Side-chain replacements in a minibinder against non-canonical purine NTP pyrophosphatase

The target is non-canonical purine NTP pyrophosphatase, with the sequence: MTLYFITGNKNKFEEVKAIFKNVDQLNISLIEIQDIDPKNIIKAKLLEAKKHEKAEFIVEDTSLYLDCLNGLPGPLIKWFMETIGNEGIYNLVKKLGNDKAEAKTIIRYSKNNEISFFEGSIKGKIVQPIAKSNFGWDPIFQANGYSKSFAEMDREEKNAISMRRIALNKLKDFLDDNKKL

The starting design, which is the first parent, has the sequence: MDVDDFYDELSGMRGFKLNVVTFHFEQDDDDIDEDVLSALLKAALRELRKRDFSRVNRIRVRISDNELIVYLRDENGRLLEAPLRIPRREVLR

Predicted starting complex, target first:
Amino acid sequence: MTLYFITGNKNKFEEVKAIFKNVDQLNISLIEIQDIDPKNIIKAKLLEAKKHEKAEFIVEDTSLYLDCLNGLPGPLIKWFMETIGNEGIYNLVKKLGNDKAEAKTIIRYSKNNEISFFEGSIKGKIVQPIAKSNFGWDPIFQANGYSKSFAEMDREEKNAISMRRIALNKLKDFLDDNKKL
Amino acid sequence: MDVDDFYDELSGMRGFKLNVVTFHFEQDDDDIDEDVLSALLKAALRELRKRDFSRVNRIRVRISDNELIVYLRDENGRLLEAPLRIPRREVLR
Repeated sequence: MTLYFITGNKNKFEEVKAIFKNVDQLNISLIEIQDIDPKNIIKAKLLEAKKHEKAEFIVEDTSLYLDCLNGLPGPLIKWFMETIGNEGIYNLVKKLGNDKAEAKTIIRYSKNNEISFFEGSIKGKIVQPIAKSNFGWDPIFQANGYSKSFAEMDREEKNAISMRRIALNKLKDFLDDNKKL
Repeated sequence: MDVDDFYDELSGMRGFKLNVVTFHFEQDDDDIDEDVLSALLKAALRELRKRDFSRVNRIRVRISDNELIVYLRDENGRLLEAPLRIPRREVLR
């Protein structure tokens, strides 16, 4: 059975491909669900994909939660990025006087009649976007305990701590254990 | 309540630091009565709230129209207790 990663984001696919050698990208035209709960977003993506394929699916949401906005934007980070961008988010956090943030990834894995959930998260703060990056809000997220934003890190440094890698490693361990069962 | 809501409730419980939560449907998702599923999940949550999840590494939930079974396993895959079984007739009105 084919393993698909449901994404239109090539950077996300590259991260998954580095861990799962036999994964294919599935970029299906999907209705964009707007919700503050990421589980509803990834559920909608999965259900649409199942209409077209009988396969194993990985779908994820990676979201940014700001203390100064009481958890917003969360999964709505896409709209913040499309409107005010990294600089706008930084200016907002600076003006409100609370730079605390949390990055979270939730993964839903589906195979036949089974559904599994995996989470990864890391706390940090919003910093000035000095480094350039084509990977989302990496320029403004600095993990607690580190002096670099995600954009200032090389791939190996980021992957050692990122919320997406934490969740993906749990999925890999789960899949490796199922081969033994 | 659906399995996503149930997962959300589990992730907020004391000691929760699970490697995985898996839901296994004995039938296709769309074949089970939504009200029955909700009642089974709520009954399971009521029982699970009595527990300490500090040793729980994996949760597997088997779901059928007649019952819901919860398996709690440690990091080595061993059952921590007898599976929690919620039969449909315990949640019928």

All structures and outcomes described here are computed predictions, and no binding has been measured.

The first trial makes the replacement His24→Asn in the binder's first strand, where the histidine rests against target Glu114 and hydrogen-bonds to it. The variant is predicted to bind about as well as the parent, which stays in place. Asparagine keeps both interactions, although binder Asp2 loses its salt bridge to target Lys43. A smaller hydrogen-bond donor appears sufficient here.

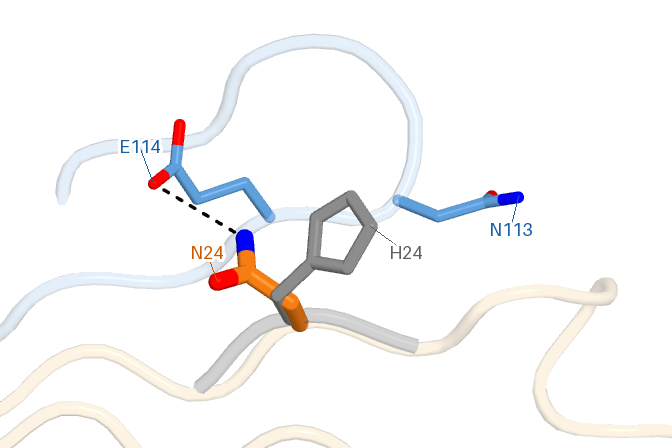
His24→Asn is shown beside target Asn113 and Glu114, with the old side chain gray, the new one orange and target residues blue. Dashes in these pictures mark polar contacts in a single prediction; some don't hold up in repeat predictions, and the text doesn't count them.

In the same strand, Phe23→Leu changes a residue that pairs its backbone with target Ile115 and lays its ring against target Phe117. Predicted binding is worse, so phenylalanine stays. Leucine reaches the same partners, but other contacts shift, and binder Val20 no longer meets target Phe174. The flat ring probably seats the strand better than a branched side chain does.

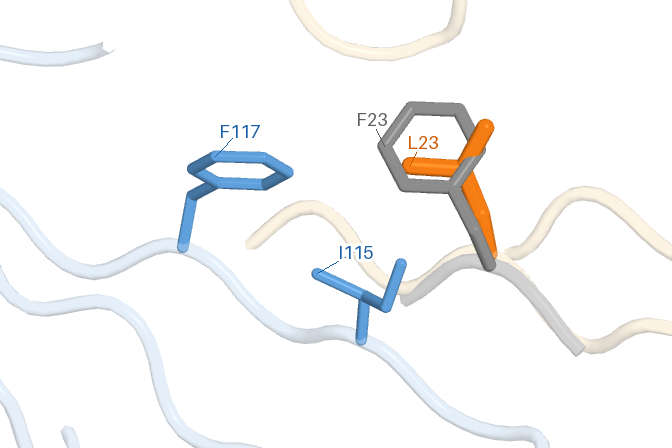
Phe23→Leu is shown with target Ile115 and Phe117.

Phe25→Arg alters a strand residue held to target Asn113 by main-chain pairing and a further backbone hydrogen bond. This variant is predicted to bind worse and is set aside. The pairing survives, but the further bond disappears, as does the one from binder His24 to target Glu114. The side chain may therefore help position this stretch of backbone.

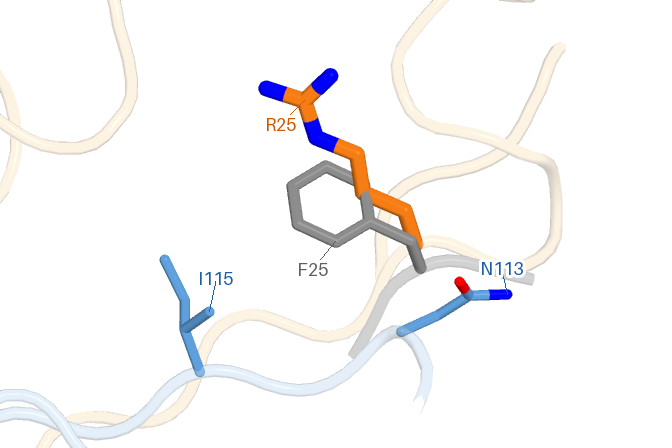
Phe25→Arg is shown with target Asn113 and Ile115.

In the binder's second strand, Arg60 forms a salt bridge with target Glu114, and the next trial makes Arg60→Lys. Predicted binding is essentially unchanged, and the parent is retained. Lysine forms the same bridge, as might be expected of another long, positively charged side chain.

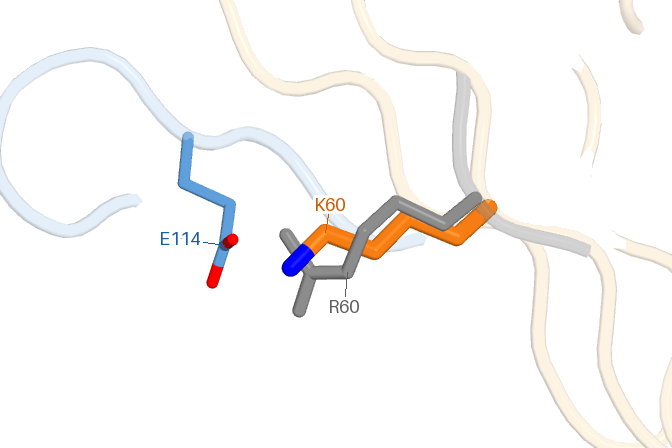
Arg60→Lys is shown with target Glu114.

Arg60→Leu then removes the charge facing target Glu114. The design is predicted to bind much like the parent, so arginine remains. Leucine has no lasting contact with the target, and binder Phe25 loses its additional backbone bond to target Asn113. Neither that bond nor the salt bridge seems essential.

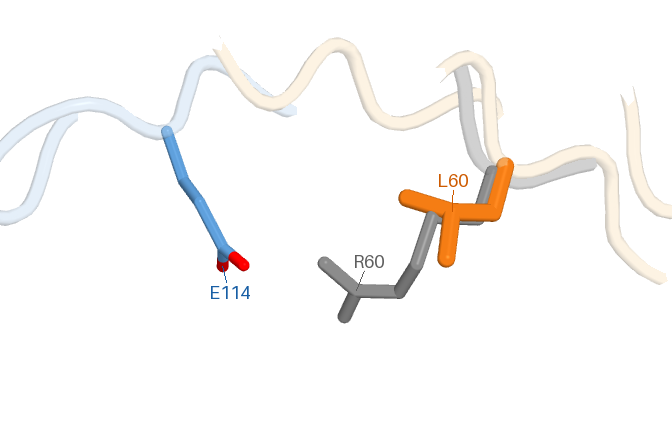
Arg60→Leu is shown with target Glu114.

Phe23→Tyr adds a hydroxyl to the binder ring that lies against target Phe117, beside the backbone pairing with target Ile115. The variant is predicted to bind far worse and is discarded. It cannot be placed reliably on the target. One possible reason is that the hydroxyl enters a nonpolar space, giving up water without finding a hydrogen-bond partner.

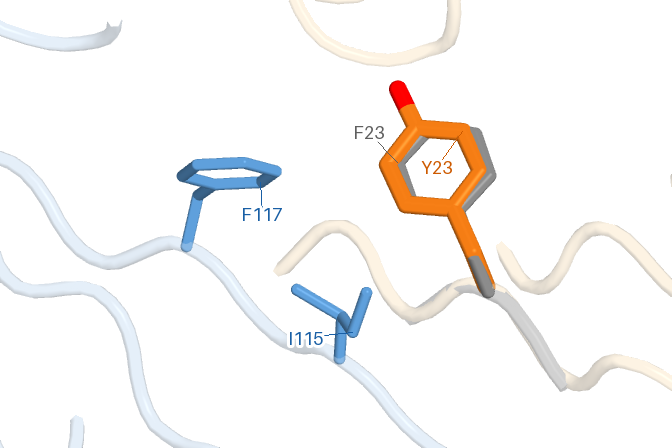
Phe23→Tyr is shown with target Ile115 and Phe117.

In the binder's first helix, Asp4→Ser shortens a residue that leans on target Lys39 and forms a salt bridge with target Arg108. This design is predicted to bind better and becomes the parent. Serine only grazes target Phe117. The salt bridges from binder Asp2 and Asp8 to target Lys43 and Lys39, respectively, are lost, along with the packing of binder Tyr7 against target Glu119. These losses do not explain the gain.

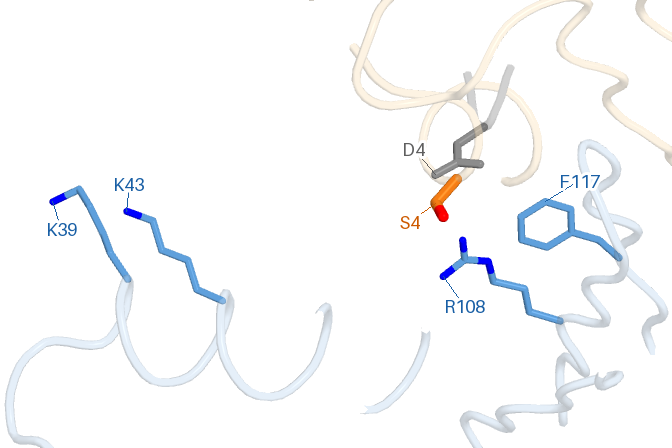
Asp4→Ser is shown with target Lys39, Lys43, Arg108 and Phe117.

On the Ser4 parent, His24→Glu replaces the strand histidine that touches and hydrogen-bonds to target Glu114. Binding is predicted to be worse, and histidine is kept. The new carboxylate sits close to that of Glu114, and binder Phe25 loses its extra bond to target Asn113. Repulsion between like charges is the likely cause, consistent with the tolerance of neutral asparagine.

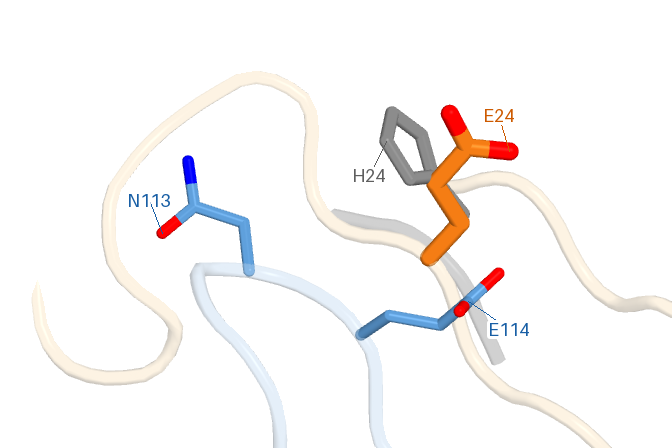
His24→Glu is shown with target Asn113 and Glu114.

The next trial combines Val3→Ser in the first helix with Leu18→Pro in a binder loop. The valine lightly brushes target Ile115 and Phe117, and the leucine just reaches target Lys170. Together the replacements are predicted to bind better, and both pass into the parent. The new residues make the same faint contacts, leaving the gain unexplained. Proline could stiffen the loop and serine could suit the start of the helix, but neither can be credited separately.

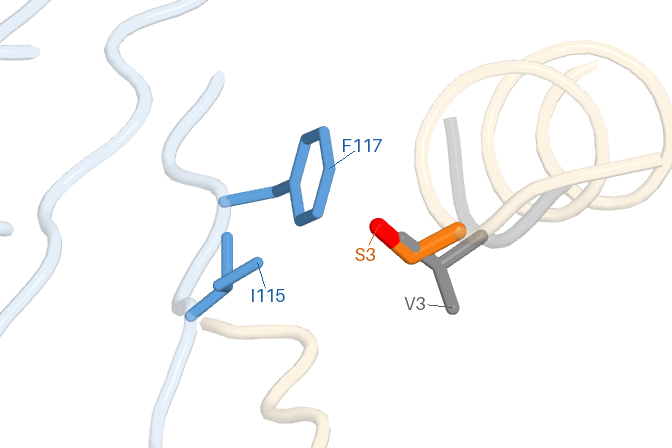
Val3→Ser is shown with target Ile115 and Phe117.

Further along that helix, Ser11→Arg lengthens a residue in marginal contact with target Glu119. The variant is predicted to bind neither better nor worse and is not adopted. Arginine forms a salt bridge with Glu119 and lies against target Ile106, but it also approaches the positive charge of target Lys104. Attraction and repulsion may roughly cancel.

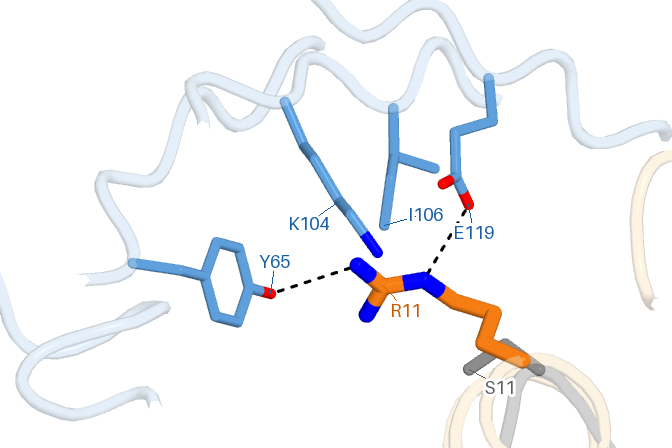
Ser11→Arg is shown with target Tyr65, Lys104, Ile106 and Glu119.

Val21→Gly and Phe25→Arg are made together in the first strand. The valine pairs its backbone with target Phe117, while the phenylalanine hydrogen-bonds through its backbone to target Asn113 and rests against it. Predicted binding is far worse, and neither replacement is kept. No dependable bound arrangement emerges. Arg25 was unfavorable by itself in an earlier parent, and flexible glycine may loosen the strand further, although its share is not isolated.

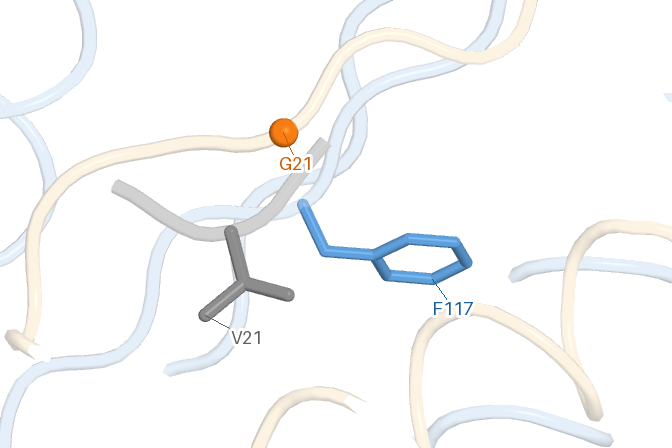
Val21→Gly is shown with target Phe117.

Phe23→Tyr is now made in the parent carrying Ser3, Ser4 and Pro18, where the phenylalanine still pairs with target Ile115 and contacts target Phe117. It is again predicted to bind far worse and is dropped. The binder's position is uncertain once more, suggesting that the helix and loop changes do nothing to accommodate the hydroxyl.

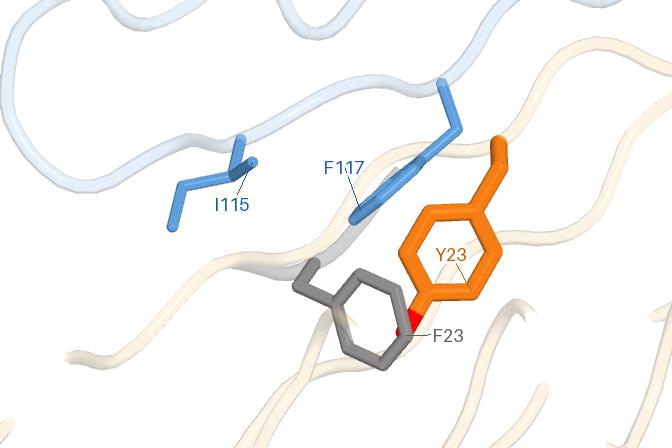
Phe23→Tyr is laid onto the parent's pose beside target Ile115 and Phe117.

In the loop after the first strand, Glu26→Gln neutralizes a binder residue that scarcely reaches target Asn113. No appreciable change in binding is predicted, and the parent stands. Glutamine makes no persistent target contact, so this position probably lies outside the working interface.

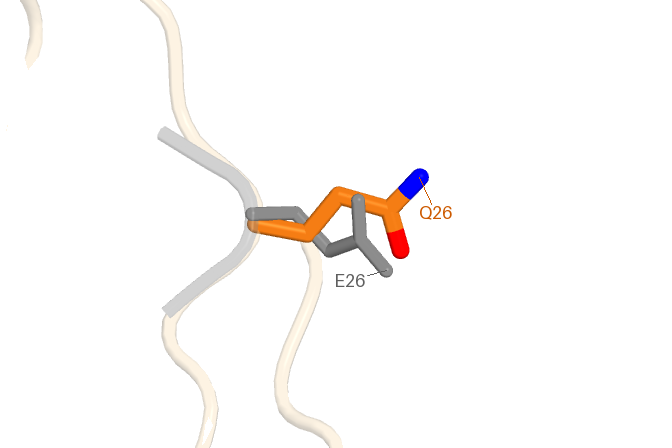
Glu26→Gln is shown with no target residue near enough to draw.

Phe16→Leu removes an aromatic ring from a binder loop position that only skims target Glu119. The resulting design is predicted to bind far worse, and phenylalanine is retained. The variant has no well-defined placement on the target. So slight a contact cannot account for this, and the ring may instead support the binder's own fold.

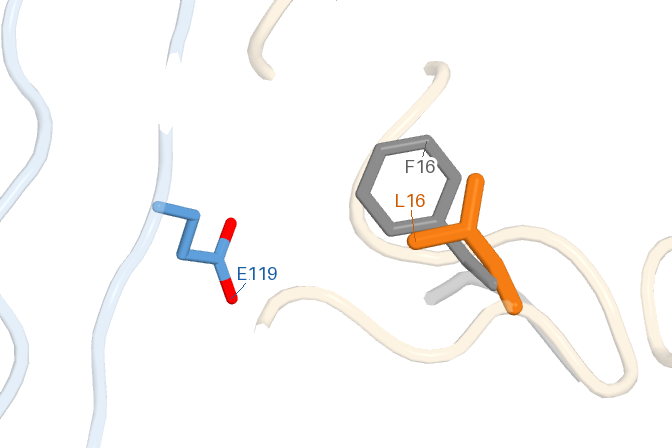
Phe16→Leu is laid onto the parent's pose beside target Glu119.

Val21→Tyr enlarges the strand residue whose backbone pairs with target Phe117. Far worse binding is predicted, so valine stays. The complex is too uncertain for new contacts to be read. Valine's compact, β-branched side chain favors a strand, and tyrosine may be too bulky for the space available.

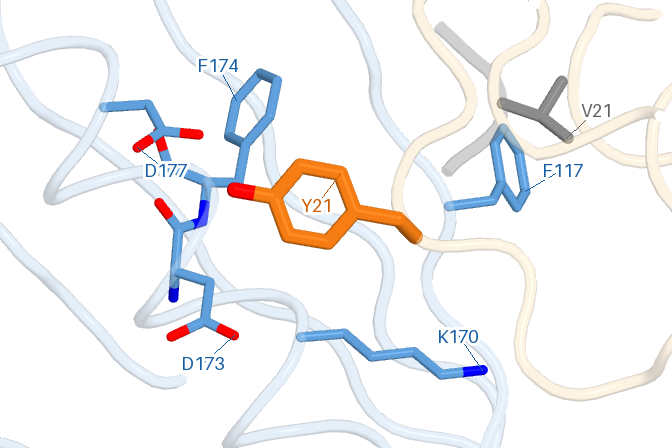
Val21→Tyr is laid onto the parent's pose near target Phe117, Lys170, Asp173, Phe174 and Asp177.

Ser4→Asp restores the original helix residue where serine now hydrogen-bonds to target Arg108. The design is predicted to bind better and becomes the parent. Aspartate forms a salt bridge with Arg108 and lies against target Lys43 and Phe117, while binder Phe23 gains packing against target Ile115. An acid suits these basic neighbors, yet the opposite replacement was favored earlier. The preference thus appears to depend on Ser3, Pro18 or both, perhaps through the way the helix sits.

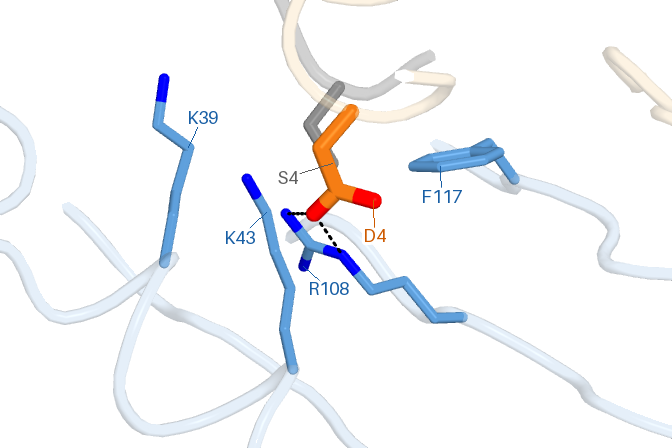
Ser4→Asp is shown with target Lys39, Lys43, Arg108 and Phe117.

With Asp4 restored, Phe23→Tyr changes a residue that pairs with target Ile115 and packs against both Ile115 and Phe117. This variant is predicted to bind far worse and is not carried forward. Tyrosine preserves those contacts, while binder Asp4 shifts its packing from target Lys43 to Lys39. The contacts do not explain so large a loss, but a cost of burying the hydroxyl would fit all three tyrosine trials.

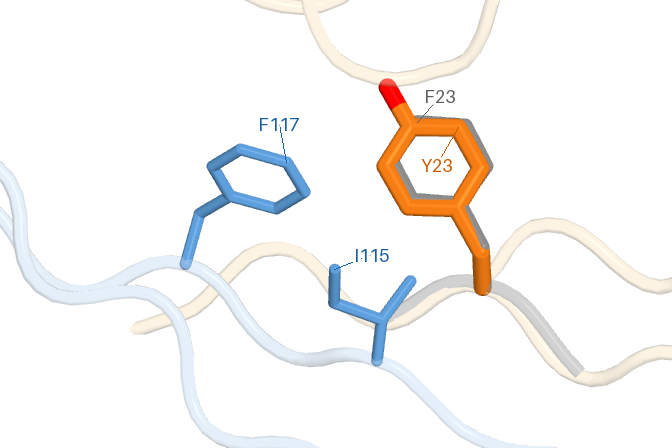
Phe23→Tyr is shown with target Ile115 and Phe117.

The best design overall has the sequence: MDSDDFYDELSGMRGFKPNVVTFHFEQDDDDIDEDVLSALLKAALRELRKRDFSRVNRIRVRISDNELIVYLRDENGRLLEAPLRIPRREVLR

It differs from the start only by Val3→Ser and Leu18→Pro, since position 4 has returned to aspartate. It is predicted to bind far better than the starting design, and its interface is modelled with confidence.

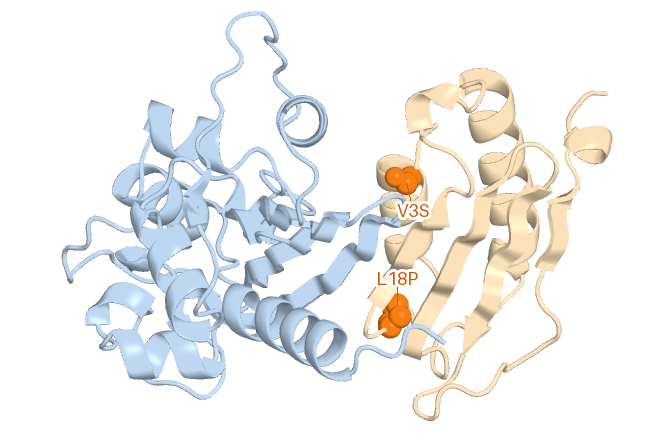
The whole final complex is shown with the target pale blue, the binder pale orange and the side chains that differ from the start as orange spheres.

The predictions favor a binder that pairs a strand with the target's own, joining the backbones of binder Val21, Phe23 and Phe25 to target Phe117, Ile115 and Asn113, respectively. Position 23 prefers phenylalanine to leucine and, by a wide margin, to tyrosine, while position 24 suits a hydrogen-bond donor such as histidine or asparagine. Binder Val20 against target Phe118 and Phe174, Thr22 bonded to target Ser116, and Tyr7 against target Ile106 and Phe117 extend the interface, though none was varied. Binder Asp2, Asp4 and Asp8 meet target Lys43, Arg108 and Lys39, with Asp4 preferred to serine once the favored Ser3 and Pro18 pair is present.

Binder positions 11, 26 and 60 tolerate the replacements tried, and adding or removing a salt bridge does not by itself settle predicted binding. The changes to avoid are tyrosine at 21 or 23, leucine at 16 or 23, an acid at 24 facing target Glu114, and arginine at 25, especially together with glycine at 21.